Engineer: The target is an SgcJ/EcaC family oxidoreductase from Pyxidicoccus.

Target sequence: MNTTTTDERLLRERVHHMFDAWNRGNGYEYASFYSEDCDYVAFDGRHLKGRRANAELHQELFDGFFLRGSRIEGDVESVRFVSPELAIVHAAGGVKLRWQKKLPHGRRSRQTLVAVKRDGAWEFTAFHNTRIQPTRGLGLHRILLMLGRK

Starting 74-residue minibinder: MEELKKKIKDILFEMKFTGFSNEEKPEIIKALIKDFKESRKKVDDEDEKKFLSQAIKALRKNLEALAEFYKRVS

The predicted pose of the binder on its target:
């Protein structure tokens, strides 16, 4: 009986199904992957409390100019179980706008998600998005320090 | 006219949430100008046509000029 391997697969699948909902422009479906009491922190620090606020904002954005027809390009980087019913998931990628051929480097981001298993099903109860700062603004010495810090 | 003002307000709001990099800005401006030109073709009201023309003129400068234009007319 190894529920951890099965649970990791389910969590990875849930992230990709969540991306699919974004790619369909369905904010209510996107938000359905989160718990009713979820905390959603967008890349700019805005805090959406609860599934309803998450759904309403994303649906408004998907009906707007920039995010209409947008797609998430990303993948799960890791799943770590804190307990059998509590996991921390990291994903990375970003949102590609409908006229963009490639995901711009400056829009790449990393997400931390906290997942809880409730009534036999996984839900994301916290989400935090952060932009990956490019190294182009750093001096050469900082890059060498990062590479030598093993 | 209030719909057009709301359109620009919503676009400015969306730009905050989308968080464009500097390398994206020229293509963003091009996409917005195209959209505003298409909107201008669809409206019959001369004041609304002039409003959209002024927004396009601001966009030809930069995205900040669009925000300044909105502040002046809102």
């Amino acid at each position: 009986m190894n529920t951890t391997t099965t649970d990791e697969r389910l969590l990875r699948e849930r992230v990709h199904h969540m991306f699919d909902a974004w790619n369909r422009g369905n904010g209510y479906e996107y938000a359905s992957f989160y718990s009713e009491d979820c905390d959603y922190v967008a890349f700019d620090g805005r805090h959406l409390k609860g599934r309803r606020a998450n759904a309403e904002l994303h649906q408004e954005l998907f009906d707007g100019f920039f995010l209409r027809g947008s797609r998430i390009e990303g993948d799960v980087e890791s799943v770590r179980f804190v307990s059998p019913e509590l996991a921390i998931v990291h994903a990375a990628g970003g949102v590609k706008l409908r006229w963009q051929k490639k995901l711009p480097h400056g829009r790449r981001s990393r997400q931390t998600l906290v997942a809880v298993k409730r009534d036999g099903a996984w839900e994301f109860t916290a989400f935090h998005n952060t932009r990956i700062q490019p190294t182009r603004g750093l001096g050469l010495h900082r890059i060498l320090l990062m590479l030598g810090r093993k | 006219m209030e719909e057009l003002k709301k359109k620009i307000k919503d676009i400015l709001f969306e730009m905050k949430f989308t968080g464009f990099s500097n390398e994206e800005k020229p293509e963003i401006i091009k996409a917005l100008i195209k959209d505003f030109k298409e909107s201008r073709k669809k409206v019959d009201d001369e004041d609304e046509k002039k409003f959209l023309s002024q927004a396009i003129k601001a966009l030809r400068k930069n995205l900040e000029a669009l925000a300044e234009f909105y502040k002046r007319v809102s």

Analyst: Every structure and binding outcome here is a prediction, with no measurement behind it.

Engineer: With F13L and E14G in its first helix, would the binder hold the target more firmly?

Analyst: Yes, more firmly, as predicted, so this becomes the working design. Phe13 lies against the target's Arg46 and Leu57, whereas Leu13 meets Leu57, Glu60 and Leu61. Gly14 gives up glutamate's hydrogen bonds to the backbone of target Phe65 and Phe66, while binder Phe17 gains target Leu67. Smaller side chains may let the helix settle against this hydrophobic surface, though neither mutation can be credited alone.

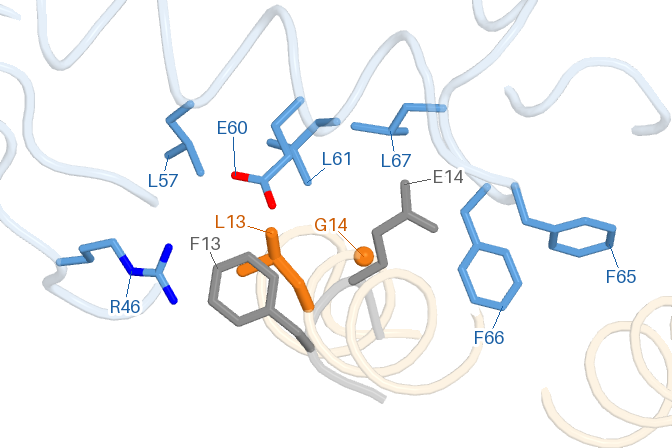
E14G and F13L near target Leu57, Leu61 and Phe66, with old side chains gray, new ones orange and target residues blue. Here and below, any dashes link polar atoms that lie close in one sampled model; some don't hold up in repeat predictions, and the text doesn't count them.

Engineer: Is the combination L13Q, F17Y, F20Y and L32A an upgrade?

Analyst: No, it's a predicted downgrade. Gln13 loses leucine's contacts, Tyr17 loses the target's Trp22, Leu57 and Leu67, and Tyr20, in the loop, leaves target Phe66 and Leu97. Ala32, in the second helix, no longer reaches target Phe66. Added polarity and lost bulk probably suit these greasy patches poorly.

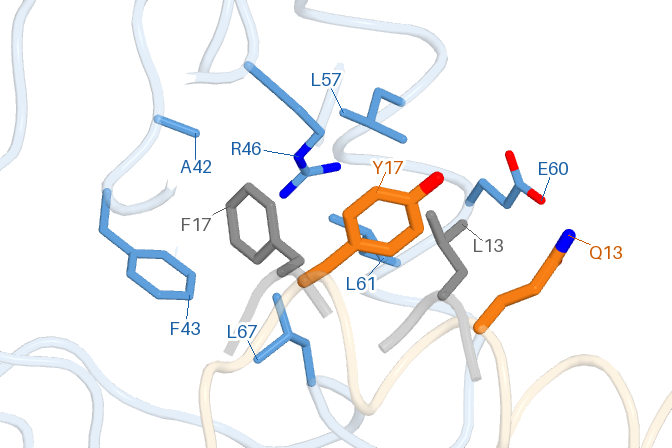
F17Y and L13Q near target Arg46, Leu57, Leu61 and Leu67.

Engineer: Should I worry about E24T, E27P, A31S and D35Q in the second helix?

Analyst: Yes, binding is predicted to worsen. Thr24 loses glutamate's salt bridge to target Arg107 and hydrogen bond to Gln100. Pro27 drops a hydrogen bond to target Trp99 and may distort the helix, while Ser31 and Gln35 largely withdraw from target Phe65.

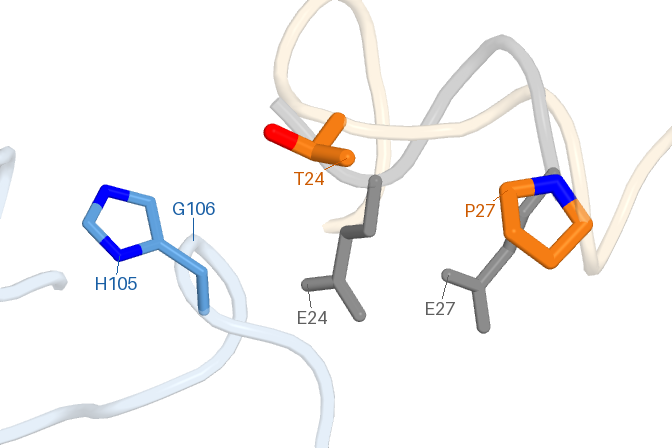
E24T and E27P near target His105 and Gly106, with the old binder laid onto the new pose.

Engineer: Assume G14L and I28L are introduced. Is binding predicted to drop?

Analyst: Yes, sharply, and the binder can't be placed reliably. In the working design, Gly14 grazes the target's Leu61 and Phe66, and Ile28 also meets Phe66. Leucine might crowd position 14 or fit position 28 badly, but no dependable structure shows which.

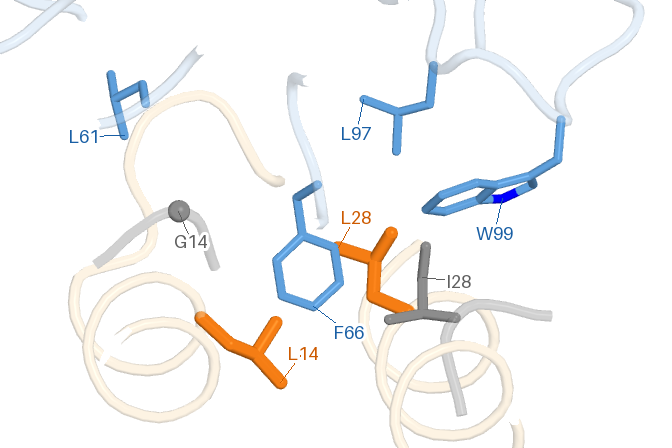
I28L and G14L near target Leu61, Phe66 and Trp99.

Engineer: Does the A31L, L32F variant improve binding?

Analyst: No, it's a large predicted regression, with no trustworthy placement. Binder Ala31 normally contacts the target's Phe65 and Trp99, and Leu32 contacts Phe65 and Phe66. Enlarging both may overfill the space around those rings.

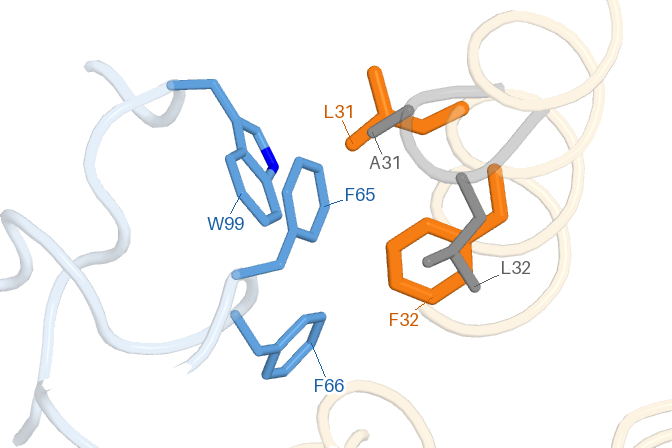
L32F and A31L near target Phe65, Phe66 and Trp99.

Engineer: Would G19F and A31Q give a firmer hold?

Analyst: No, the modelled hold is weaker. Gly19, in the binder's loop, hydrogen-bonds through its backbone to target Arg131. Phe19 rests against Arg131 and Phe43 instead, and binder Thr18 loses its own backbone bond to that arginine. Gln31 keeps target Trp99 but loses Phe65. The new ring contacts apparently don't repay these losses.

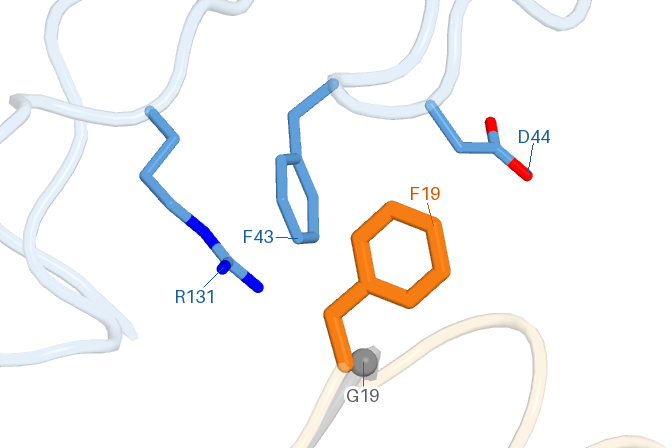
G19F near target Phe43, Asp44 and Arg131.

Engineer: Are K16Q, E27D, A31G and L32I together an upgrade?

Analyst: No, they're a steep predicted downgrade, leaving the binding position uncertain. Gln16 removes a like charge near target Arg46, which sounds helpful. However, Asp27 shortens a side chain bonded to target Trp99, and Gly31 and Ile32 may destabilize the helix facing target Phe65.

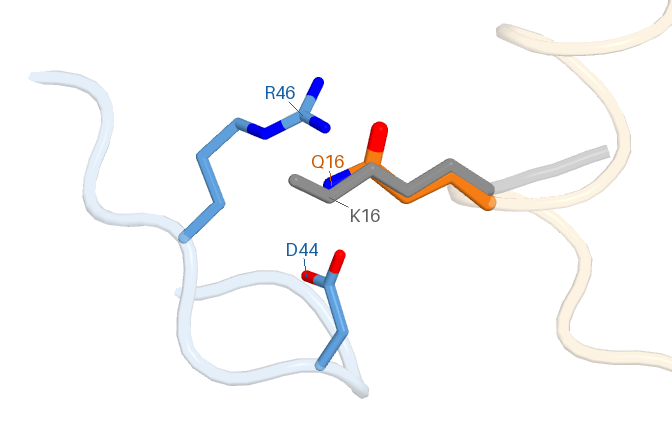
K16Q near target Asp44 and Arg46.

Engineer: Could T18L, G19V, S21T and E24T, around the loop, harm binding?

Analyst: Yes, it's predicted to worsen greatly, and no convincing complex emerges. Binder Thr18 and Gly19 normally bond to target Arg131, Ser21 touches Gly106, and Glu24 pairs with Arg107. Valine may resist a turn that glycine allows, and Thr24 lacks the charge for a salt bridge.

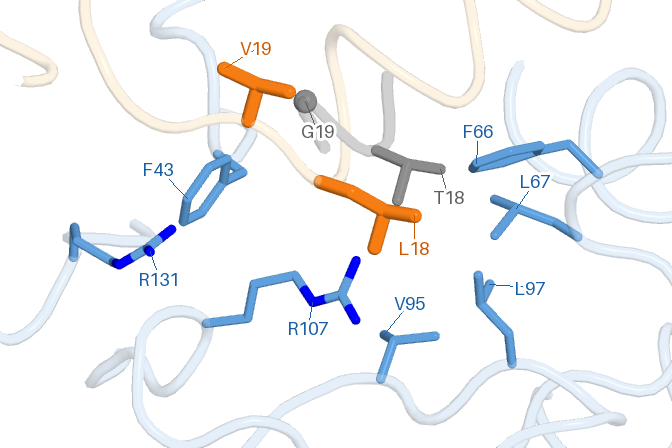
T18L and G19V near target Phe43, Arg107 and Arg131.

Engineer: Suppose we make just S21T and A31L. Does predicted binding fall?

Analyst: No, it rises, and both join the working design. Thr21 keeps serine's contact with target Gly106. Leu31 lies against target Trp99, where alanine also touched Phe65, and binder Glu27 loses its hydrogen bond to Trp99. Leucine may cover the tryptophan better, but the contacts don't clearly explain the gain. The earlier setbacks containing these mutations probably depended on their companions.

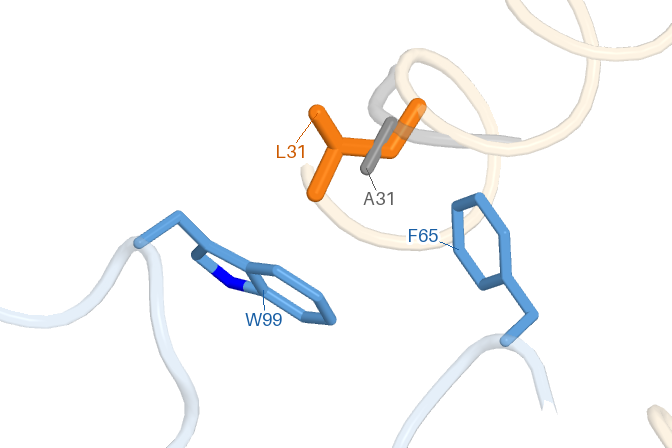
A31L near target Phe65 and Trp99.

Engineer: Do M15I, T18I, I28A and D35E amount to an improvement?

Analyst: Yes, a predicted improvement, and all are carried forward. Ile18, ending the first helix, keeps threonine's contacts and adds the target's Phe66, Leu67 and Leu97. Ile15 stays on target Phe66, and Glu35 on Phe65. Ala28 gives up target Trp99, which binder Phe20 now reaches. Fuller hydrophobic burial is a plausible reason, though no mutation is isolated.

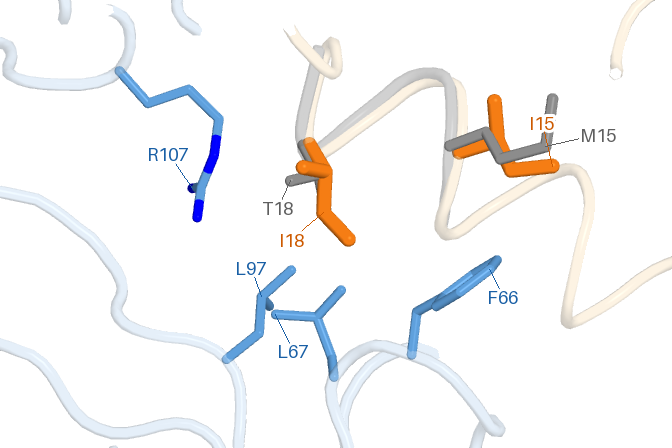
T18I and M15I near target Phe66, Leu67, Leu97 and Arg107.

Engineer: Would the binder grip more firmly with I11V, K16R, F17H and G19S?

Analyst: No, about as firmly in the prediction, so the working design stays. Arg16 gains a salt bridge to target Asp44, and Ser19 adds Phe43 while keeping the backbone bond to Arg131. Meanwhile Val11 loses target Phe65, His17 loses Trp22, and binder Ile18 loses its bond to Arg131. Gains and losses may cancel.

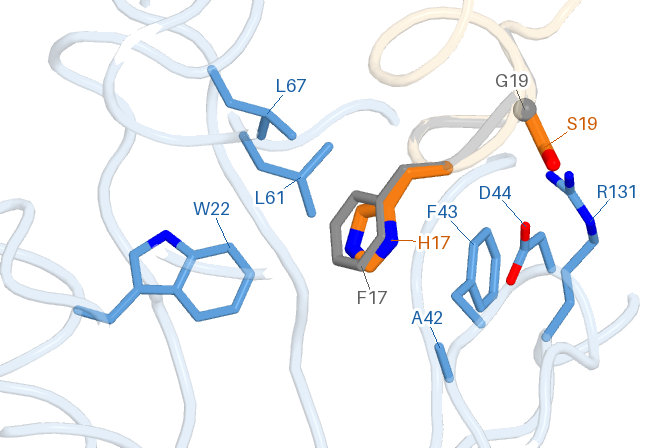
F17H and G19S near target Trp22, Phe43, Leu61 and Arg131.

Engineer: Is L13K with F20L an upgrade?

Analyst: No, a predicted downgrade. Lys13 forms a salt bridge with target Glu60 but abandons Leu57 and Leu61. Leu20 keeps target Phe66 while losing Leu97 and Trp99. An exposed charge pair probably can't replace that much hydrophobic contact.

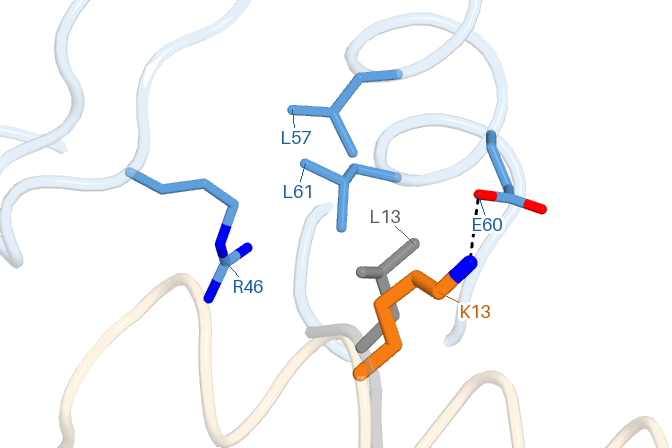
L13K near target Leu57, Glu60 and Leu61.

Engineer: Should L13K, G19V, E24H and L32M concern me?

Analyst: Yes, predicted binding is far worse, with no reliable arrangement. Binder Leu13 and Leu32 normally supply hydrophobic contacts, Gly19 bonds to target Arg131, and Glu24 pairs with Arg107. Disturbing them all at once may be too much, and the culprit is unclear.

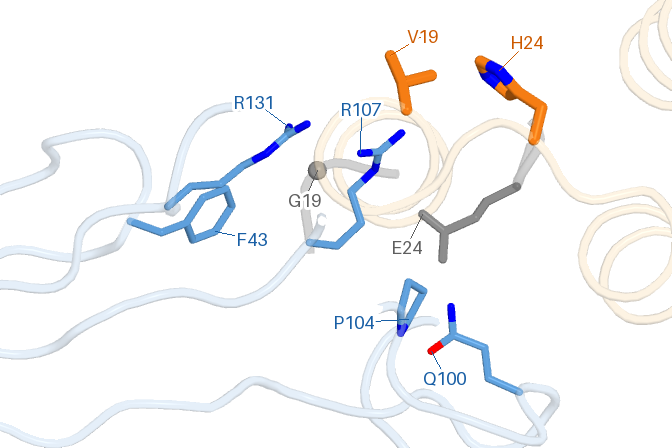
E24H and G19V near target Gln100, Arg107 and Arg131.

Engineer: Assume E27I and E35L go in. Is binding expected to drop?

Analyst: Yes, steeply, and the binder's placement becomes doubtful. Glu27 only brushes target Trp99, and Glu35 lies against Phe65. Those contacts don't explain so large a loss, though the charges may help keep the second helix properly oriented.

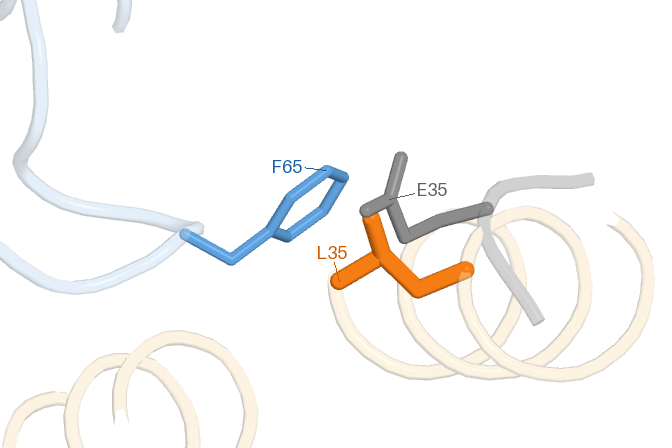
E35L near target Phe65, with the variant laid onto the earlier design's pose.

Engineer: Does L13M with N22E improve binding?

Analyst: No, it's predicted to be neither better nor worse, so neither is kept. Met13 retains the target's Leu57 and Glu60 but loses Leu61, and binder position 22 has no lasting target contact either way. Another flexible hydrophobic side chain seems acceptable at 13.

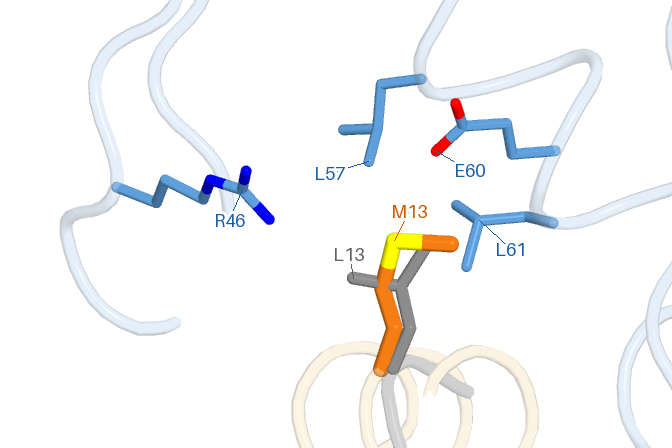
L13M near target Leu57, Glu60 and Leu61.

Engineer: Would I11L and K16I tighten the hold?

Analyst: No, the computed hold loosens. Leu11 meets target Phe65 and Phe66 just as isoleucine does. Ile16 removes the like charge near target Arg46 but only skims it, Phe43 and Asp44. That charged patch may disfavor a greasy neighbor, although the contacts give no clear cause.

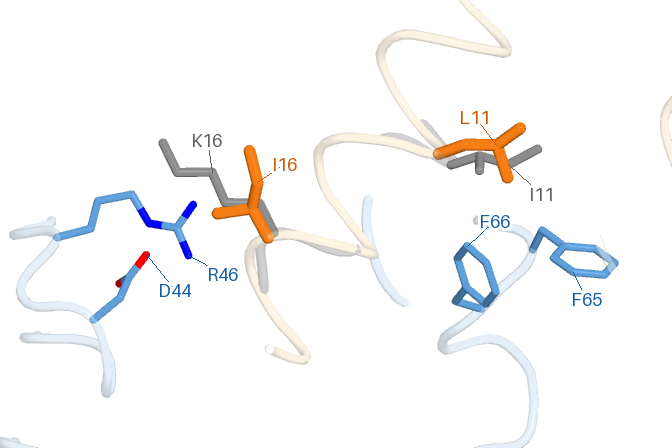
I11L and K16I near target Asp44, Arg46, Phe65 and Phe66.

Engineer: Is G19A with L32W an upgrade?

Analyst: No, it's a major predicted downgrade. Ala19 touches target Phe43 but loses the backbone bond to Arg131, and Trp32 scarcely reaches Phe65 and Phe66, where leucine sits snugly. Since serine keeps that bond in an earlier variant, a small side chain at 19 needn't break it; tryptophan's bulk may contribute.

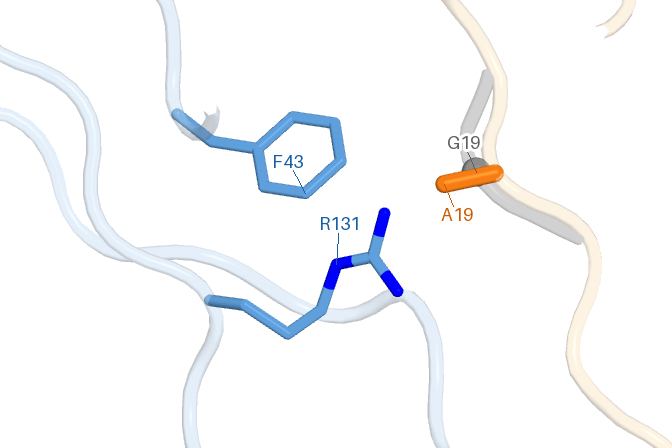
G19A near target Phe43 and Arg131.

Engineer: Which design comes out best overall?

Analyst: The one carrying F13L, E14G, M15I, T18I, S21T, I28A, A31L and D35E. It's predicted to bind far better than the start, with a confidently modelled interface.

Final sequence: MEELKKKIKDILLGIKFIGFTNEEKPEAIKLLIKEFKESRKKVDDEDEKKFLSQAIKALRKNLEALAEFYKRVS

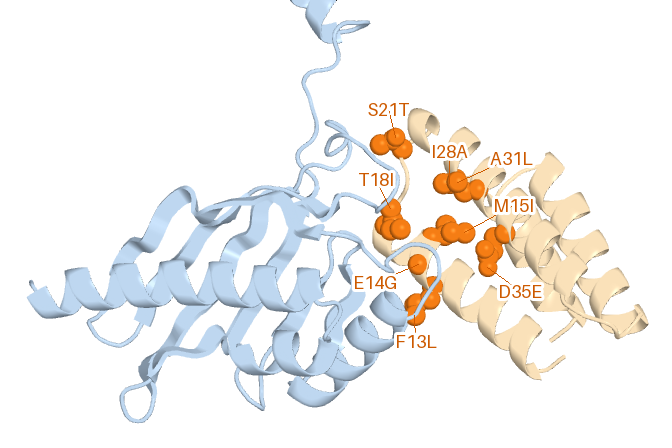
The whole final complex, with the target pale blue, the binder pale orange and side chains that differ from the start as orange spheres.

Engineer: What does this target want from a binder?

Analyst: The predictions favor hydrophobic cover for the target's Phe65, Phe66, Leu67, Leu97 and Trp99, supplied by binder Ile11, Ile15, Ile18, Phe20, Leu31 and Leu32, with small residues at 14 and 28. Binder Phe17 and leucine or methionine at 13 suit the patch around target Leu57 and Leu61.

They also favor polar anchors: the backbone of binder Ile18 and Gly19 bonding to target Arg131, and binder Glu24 engaging target Arg107 and Gln100.

Variants are predicted to fare worse with polar residues at binder position 13, bulky or branched ones at 19, aromatics at 32, Phe20 or Glu24 replaced, or both Glu27 and Glu35 made hydrophobic. Those mutations all come with companions, so each caution is an inference.